Student: How can a binder grip a site that mixes exposed strand backbone with greasy and charged side chains? The target is a barstar family protein from Streptomyces, or possibly one domain of it: MHIITAGGGVCLDELLPASGSVYVARLSGQDMPDEIATFQHFYEFLKFPEYFGWNWNAFYDCMRDLRWLSSDYHVLIIESAESILSEDDVAREEFFRTLLRVGQAWSYTKRPEGVTLSKLSVVLSCGTESASSLARWLGELQNPRKC

The starting binder is a nanobody, numbered sequentially along its chain: QVQLQESGGGLVQAGGSLTLSCAVSGLTFSNYAMGWFRQAPGKEREFVAAINREGDITYYTDSVKGRFTISRDNAKNTVFLQMNSLKPEDTAVYYCAAVESTPNQFHFGENHENYWGQGTQVTVSS

In silico complex, binder last:
């Protein structure tokens, strides 16, 4: 998961290999005020199948799959990341924990020696003052014993 | 009628620079992501660079990173490829391509392009 500051362009070079097809979805945290709106936003922009169950387990299952997009690589750019579920701390934590689990699931893909490859990259874009706070908060989620 | 016309190709010495342009007509340019591809003699067409419709997301093949820059001017319906530090290996016919896109979803790469230009030759001599 990558955090960038808003206001500059996004260069995908460091996220992607030299060749292959790429699906890019650009989402906005401002369109994710609650859990249902978040699921609807992902359903639309990542084209989740009609069997999507509208819960966090179903969200995880779809996010670790994505084969219906028919692309070698997937980039998810979420703008205004500081606004994601900003008024529901429980859902916000569940969302980011689920994305971290998704990232781990993709990282277990077997690969040729010397090649580090992820077929899903998540880019969080936010304001300059929010980027450090978000990075620190995500670090706390990955290390819950850190007190 | 949709037309993509490349220009700016030519002969240049290794280490030199060229700017390619692609003028687009017959479509709403601001609804399209744009890309550059190239085909050397006896080789398959390969991806070079892409830019989204807003111009704020770019993507390059490894062999041109740091040397080539894609840009667009939506007011002039034109996409550009600035090619610096040219090598003999960059010799090819360069094609621009257009991919219909939304602000929120787009594909780059083989088999997604709606329209193609006719190509412009770039020759880099040693």
């Amino acid at each position: 998961m990558h955090i960038i500051t808003a206001g500059g362009g996004v260069c995908l070079d460091e996220l992607l290999p030299a060749s292959g097809s790429v699906y890019v979805a650009r989402l906005s945290g401002q369109d994710m005020p609650d859990e249902i709106a978040t699921f609807q936003h992902f359903y639309e922009f990542l084209k989740f199948p009609e069997y999507f169950g509208w819960n966090w387990n179903a969200f995880y299952d779809c996010m670790r799959d994505l084969r219906w997009l028919s692309s070698d690589y997937h980039v998810l750019i979420i703008e205004s990341a500081e606004s994601i579920l900003s008024e529901d701390d429980v859902a916000r934590e569940e969302f980011f924990r689920t994305l971290l689990r998704v990232g781990q699931a993709w990282s277990y893909t077997k690969r040729p020696e010397g090649v580090t490859l992820s077929k899903l990259s998540v880019v969080l874009s936010c304001g300059t003052e929010s980027a450090s706070s978000l990075a620190r908060w995500l670090g706390e989620l990955q290390n819950p014993r850190k007190c | 009628q949709v037309q993509l016309q490349e220009s700016g190709g030519g002969l240049v010495q290794a280490g030199g620079s060229l700017t390619l342009s692609c003028a687009v007509s017959g479509l709403t340019f601001s609804n399209y992501a744009m890309g550059w591809f190239r085909q050397a003699p006896g080789k398959e067409r390969e991806f070079v660079a892409a830019i989204n419709r807003e111009g704020d997301i770019t993507y390059y093949t490894d062999s041109v990173k740091g040397r080539f820059t894609i840009s667009r001017d939506n007011a002039k319906n034109t996409v550009f490829l600035q090619m610096n530090s040219l090598k003999p290996e960059d010799t090819a016919v360069y094609y621009c391509a257009a991919v219909e896109s939304t602000p929120n979803q787009f594909h780059f790469g083989e088999n997604h392009e709606n329209y193609w230009g006719q190509g412009t030759q770039v020759t880099v001599s040693s």

Tutor: It has to satisfy backbone hydrogen bonds, cover hydrophobic surface and accommodate charges all at once. In the starting model, the binder's CDR3 pairs with the target strand from Val22 to Arg26, while CDR2 pairs with the target loop at Val10 and Leu12. All structures and binding effects here are computed estimates, untested by experiment. Each trial alters the incumbent, the best design so far, and is compared with it.

Student: What happens with Asp56→Glu/Phe108→Tyr, in CDR2 and CDR3?

Tutor: The pair is predicted to diminish binding sharply. In the incumbent, Asp56 forms a salt bridge with target Arg26 and a backbone hydrogen bond with Val10, while Phe108 pairs with the backbone of target Val22. The variant has no reliable pose, so a longer acid or an added hydroxyl could be responsible.

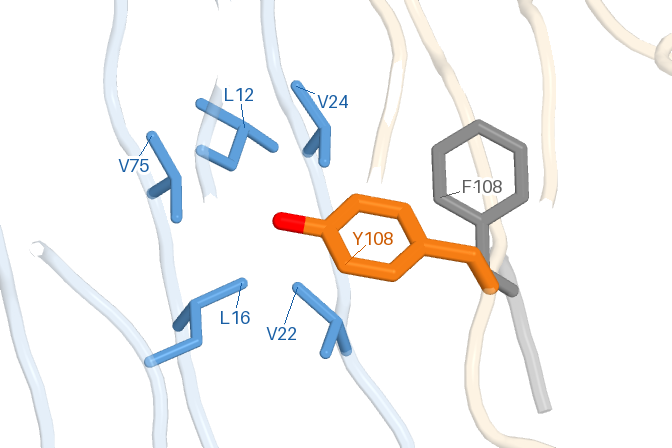
Phe108→Tyr is overlaid on the earlier pose near target Leu12, Val22 and Val24, with the old side chain gray, the new one orange and target residues blue. Only one of the repeated predictions is pictured each time, with dashes for its possible hydrogen bonds; the discussion ignores those that don't recur across predictions.

Student: And Asp56→Asn alone?

Tutor: It scores far below the incumbent, with no dependable placement. Asparagine keeps roughly the same shape but lacks the charge. The salt bridge to target Arg26 therefore seems to outweigh any repulsion between Asp56 and the target's nearby Glu79.

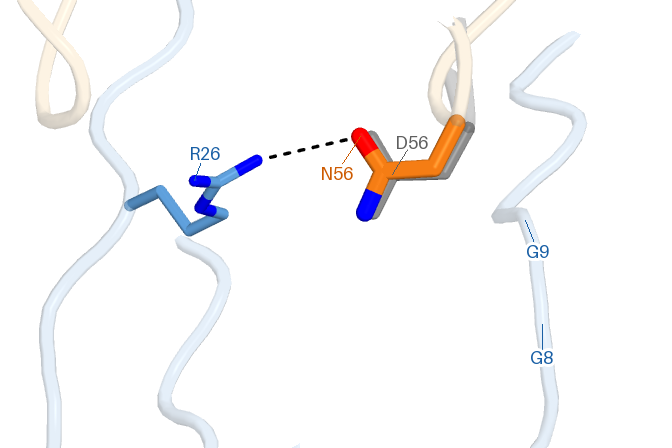
Asp56→Asn is shown with target Gly8, Gly9 and Arg26.

Student: What about Tyr59→Ile in CDR2?

Tutor: It scores about level, so the incumbent stays. Tyrosine rests against target Leu12, Leu16 and Val22, and isoleucine retains the two leucines. Binder Lys65 also loses its hydrogen bond to the backbone of target Asp13. A smaller hydrophobic group apparently suffices on this greasy patch.

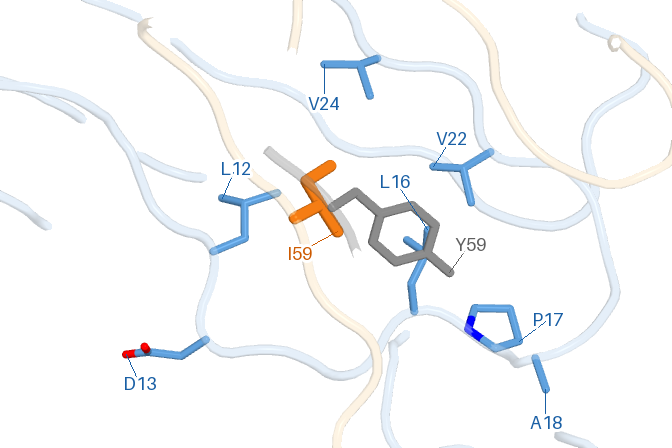
Tyr59→Ile is shown with target Leu12, Leu16 and Val22.

Student: How does Thr58→Asn/Phe106→Tyr/Phe108→Leu fare?

Tutor: The calculation strongly disfavors it. All three original residues make backbone hydrogen bonds: Thr58 with target Val10 and Leu12, Phe106 with Val24, and Phe108 with Val22. Side chains can influence such pairing through their shape and packing, but without a trustworthy pose the cause remains open.

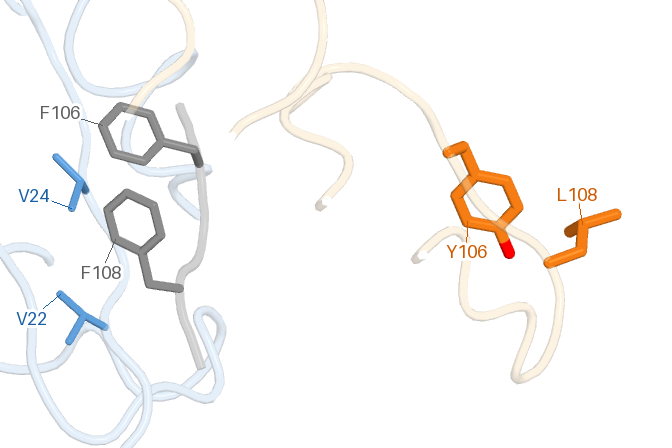
Phe106→Tyr and Phe108→Leu are overlaid on the earlier pose beside target Val22 and Val24.

Student: What follows from Ile57→Leu/Asn104→Val/Gln105→Leu, across CDR2 and CDR3?

Tutor: This is expected to reduce affinity greatly, and no convincing complex emerges. Ile57 normally lies against target Leu12, Arg26 and Ile77. Asn104 hydrogen-bonds to the backbone of target Arg26, and Gln105 to Tyr23, with both touching Phe45. Hydrophobic replacements cannot make side-chain hydrogen bonds, which may matter, though no change is isolated.

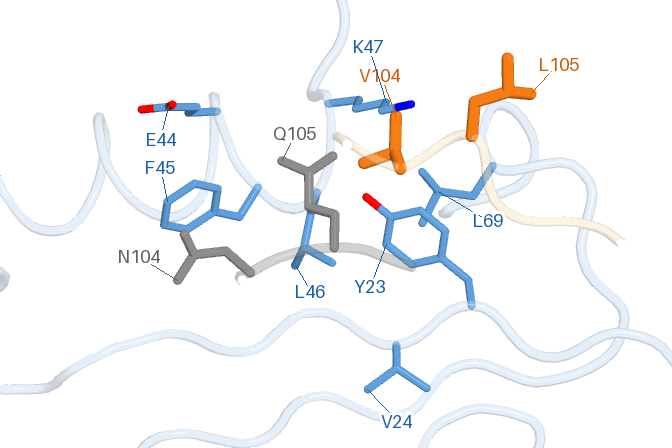
Asn104→Val and Gln105→Leu are overlaid on the earlier pose near target Tyr23, Val24 and Phe45.

Student: And His112→Gly, further along CDR3?

Tutor: It scores below the incumbent, and its placement is uncertain. His112 only grazes target Ser21, so contacts explain little. Glycine may make the loop too flexible.

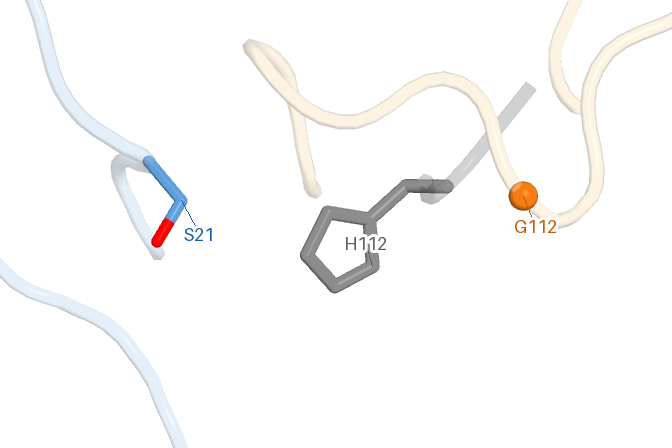
His112→Gly is overlaid on the earlier pose beside target Ser21.

Student: What does Tyr59→Arg do?

Tutor: It is predicted to diminish binding severely, leaving no reliable pose. The tyrosine faces target Leu12, Leu16 and Val22, none of which can compensate a charge. Since isoleucine is tolerated, the trouble is probably arginine's charge or length more than the missing ring.

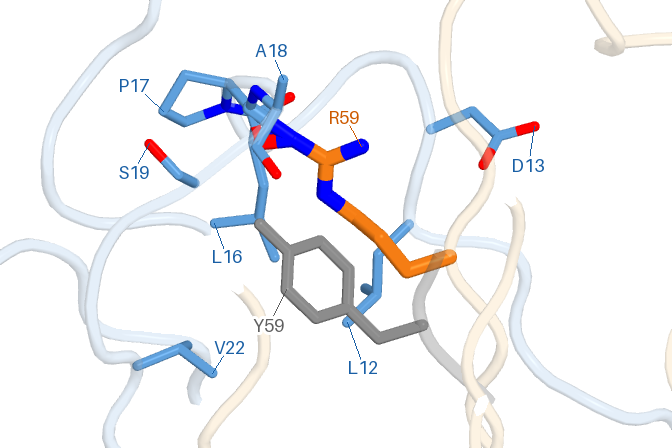
Tyr59→Arg is shown with target Leu12, Leu16 and Val22.

Student: What about Asn31→Asp/Ala33→Val in CDR1?

Tutor: That pair is heavily disfavored by the calculation. Neither original residue touches the target consistently, and the variant cannot be placed with confidence, so contacts give no explanation. Added charge or bulk might disturb the neighboring binder loops.

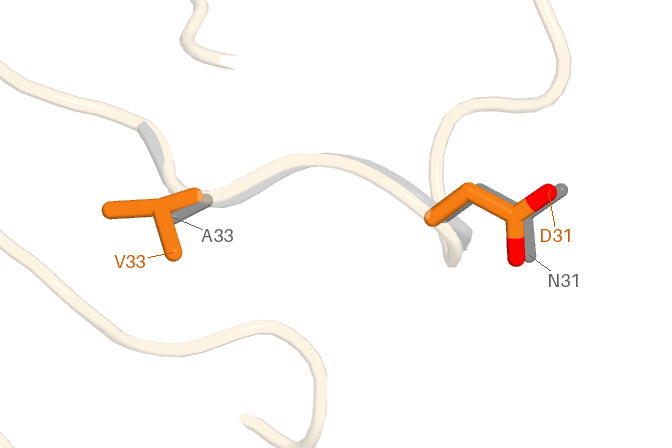
Asn31→Asp and Ala33→Val are overlaid on the earlier pose, with no target residue close enough to draw.

Student: How about Asn52→Ser/Tyr59→Ile/Glu110→Pro, in CDR2 and CDR3?

Tutor: The combination is predicted to boost binding, and it becomes the incumbent. Ser52 skims target Arg26 as asparagine does, Ile59 touches only Leu12 of the greasy patch, and Pro110 meets target Ser19 where glutamate has no stable contact. The pose shifts: framework Phe47 reaches target Leu16, while Ile57 loses its packing and Thr58 its hydrogen bond with target Leu12.

Proline may steady CDR3, but the credit is shared. Tyr59→Ile alone is neutral, which suggests that at least one of its companions contributes.

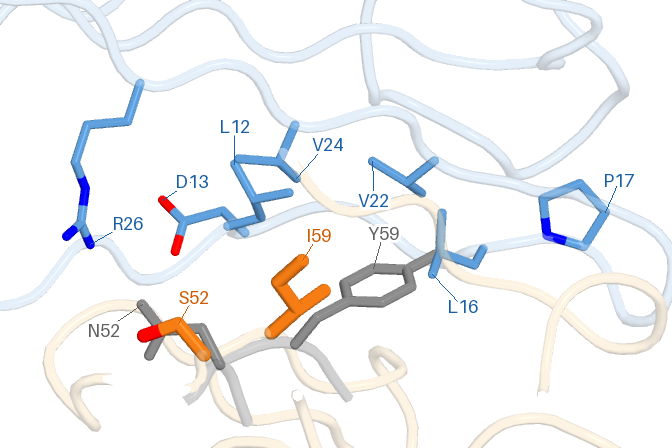
Tyr59→Ile and Asn52→Ser are shown with target Leu12, Leu16, Val22 and Arg26.

Student: From that design, what does Ile57→Phe/His112→Ser give?

Tutor: It scores below the new incumbent. Ile57 now sits against target Val10, Arg26 and Ile77; phenylalanine keeps Val10 and Ile77 but trades Arg26 for Val24. Ser112 loses histidine's light contacts with target Ser21 and Ser70. Either change could account for the drop.

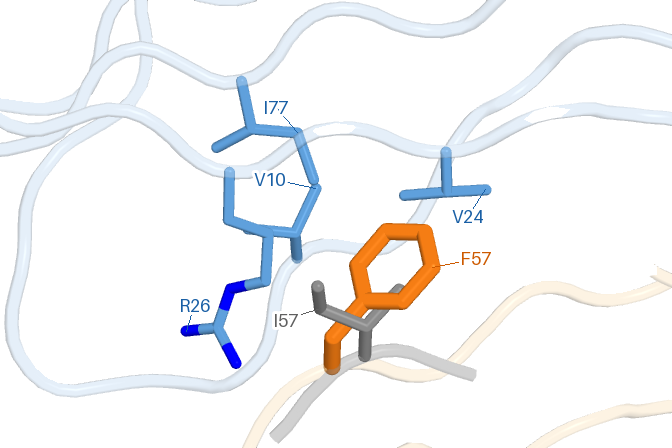
Ile57→Phe is shown with target Val10, Val24, Arg26 and Ile77.

Student: And Ile57→Phe/Thr58→Ile?

Tutor: This pair is expected to reduce affinity. Phe57 makes the same trade, and Ile58 loses threonine's backbone hydrogen bond to target Val10. The ring may fit poorly beside target Arg26, since both variants carrying it fall behind, but it is never tried alone.

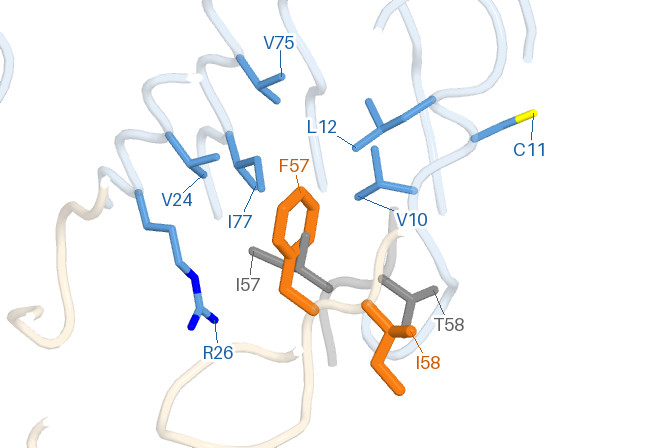
Ile57→Phe and Thr58→Ile are shown with target Val10, Cys11, Leu12 and Arg26.

Student: What happens with Ser52→Ile?

Tutor: The calculation disfavors it. Both residues only brush target Arg26, so contacts do not explain the difference. A branched hydrophobic group may suit this charged neighborhood less well than a small polar one.

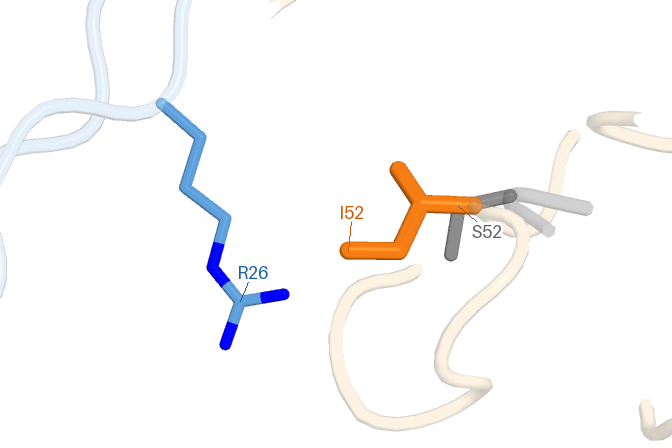
Ser52→Ile is shown beside target Arg26.

Student: What about Asn104→Asp/His107→Glu/Gly109→Tyr, all in CDR3?

Tutor: It scores far below the incumbent and yields no credible pose. Asn104 bonds to the backbone of target Arg26, His107 lies against Tyr23 and hydrogen-bonds to Ser71, and Gly109 lightly touches Gly20 and Ser21. Two new negative charges could disrupt those bonds, or tyrosine could crowd the space beside glycine.

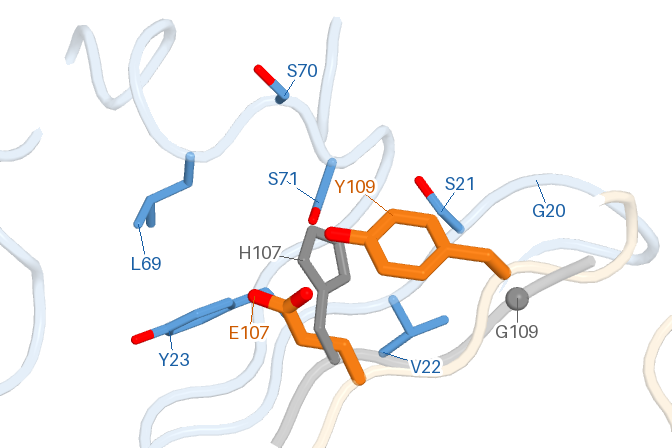
His107→Glu and Gly109→Tyr are shown with target Gly20, Ser21, Tyr23 and Ser71.

Student: And Phe108→Leu by itself?

Tutor: This is expected to enhance affinity, and it takes over as incumbent. Leucine keeps the backbone hydrogen bond to target Val22 but gives up the ring's packing there, so contacts do not account for the gain. It does suggest that the earlier triple containing Leu108 suffers from its other changes, although the background differs.

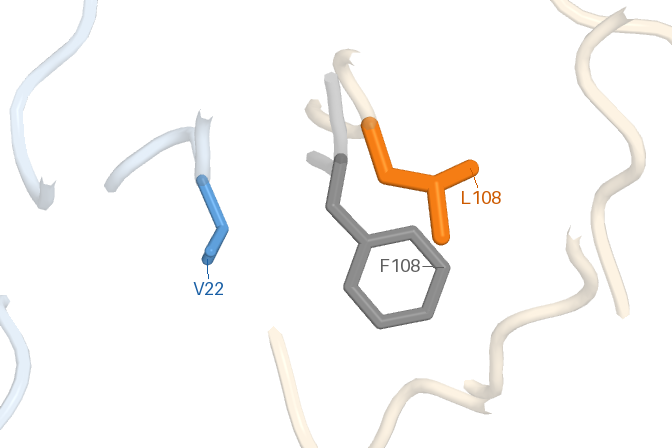
Phe108→Leu is shown beside target Val22.

Student: What comes of Gln105→Val/Leu108→Phe?

Tutor: The calculation favors it, making it the incumbent. Val105 gives up glutamine's hydrogen bond to target Tyr23, but still rests on that ring and also reaches Phe45. Phe108 keeps the backbone bond to target Val22.

With phenylalanine restored, this design differs from the incumbent before Leu108 only at position 105, and it ranks higher, which points to valine. Its branched shape suits strands and probably fits well against the two aromatic rings.

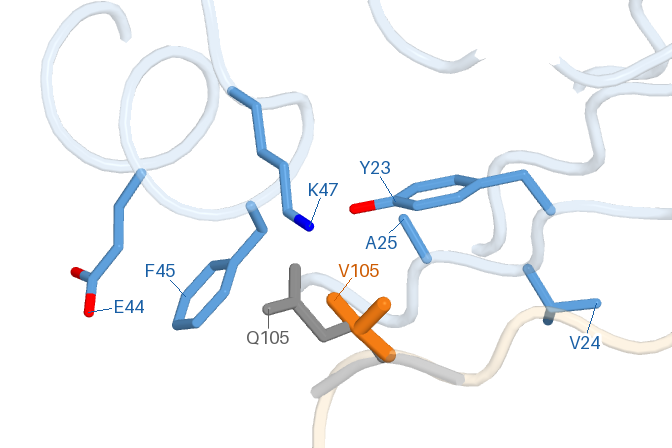
Gln105→Val is shown with target Tyr23, Val24 and Phe45.

Student: How does Asn104→Thr/Phe106→Tyr do?

Tutor: It is predicted to diminish binding markedly, with no reliable pose. Threonine may miss asparagine's side-chain bond to the backbone of target Arg26, while tyrosine adds a hydroxyl where Phe106 meets the hydrophobic target Val24. Every variant altering either position fares badly, though always alongside other changes.

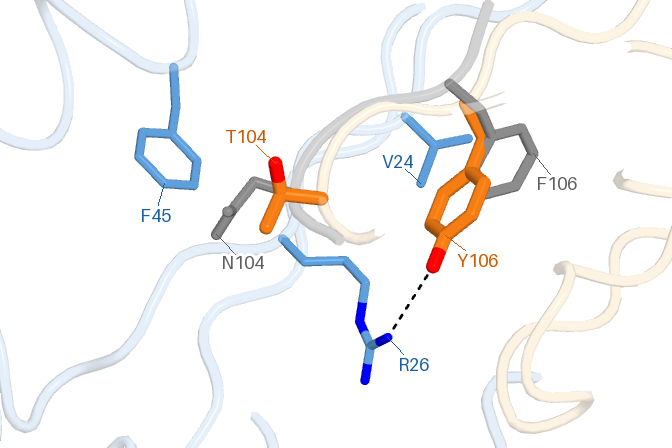
Asn104→Thr and Phe106→Tyr are overlaid on the earlier pose near target Val24, Arg26 and Phe45.

Student: Which design is best overall?

Tutor: The one carrying Asn52→Ser/Tyr59→Ile/Gln105→Val/Glu110→Pro, which scores far above the start and has a confidently predicted interface. Its sequence is: QVQLQESGGGLVQAGGSLTLSCAVSGLTFSNYAMGWFRQAPGKEREFVAAISREGDITIYTDSVKGRFTISRDNAKNTVFLQMNSLKPEDTAVYYCAAVESTPNVFHFGPNHENYWGQGTQVTVSS

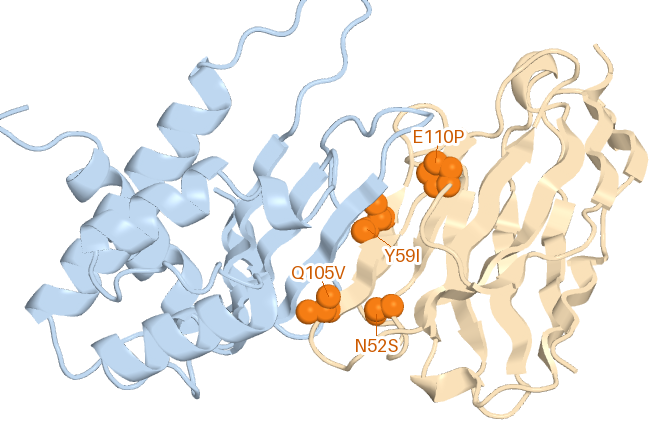
The final complex shows the target in pale blue, the binder in pale orange and side chains differing from the start as orange spheres.

Student: So what does this target want from a binder?

Tutor: The predictions favor backbone pairing in two places: binder residues 104, 106 and 108 along target Arg26, Val24 and Val22, and binder residues 56 and 58 at target Val10. They also favor acids beside target Arg26, supplied by Glu54 and Asp56, with the direct evidence coming from Asp56.

The preferred hydrophobic groups are valine at binder position 105 against target Tyr23 and Phe45, isoleucine or tyrosine at 59 over target Leu12, and leucine or phenylalanine at 108. Ser52 and Pro110 are favored as part of a combination. Ile57, Thr58, Asn104, Phe106 and His107 look worth keeping, though that rests on grouped changes. Around this core, the modeled framework adds Phe47 against target Leu16 and a salt bridge from Lys65 to target Asp13.

The calculations argue against neutralizing the binder's Asp56, or placing arginine at 59, isoleucine at 52 or glycine at 112. They also urge care in CDR1, where changes away from the interface can still carry a large predicted cost.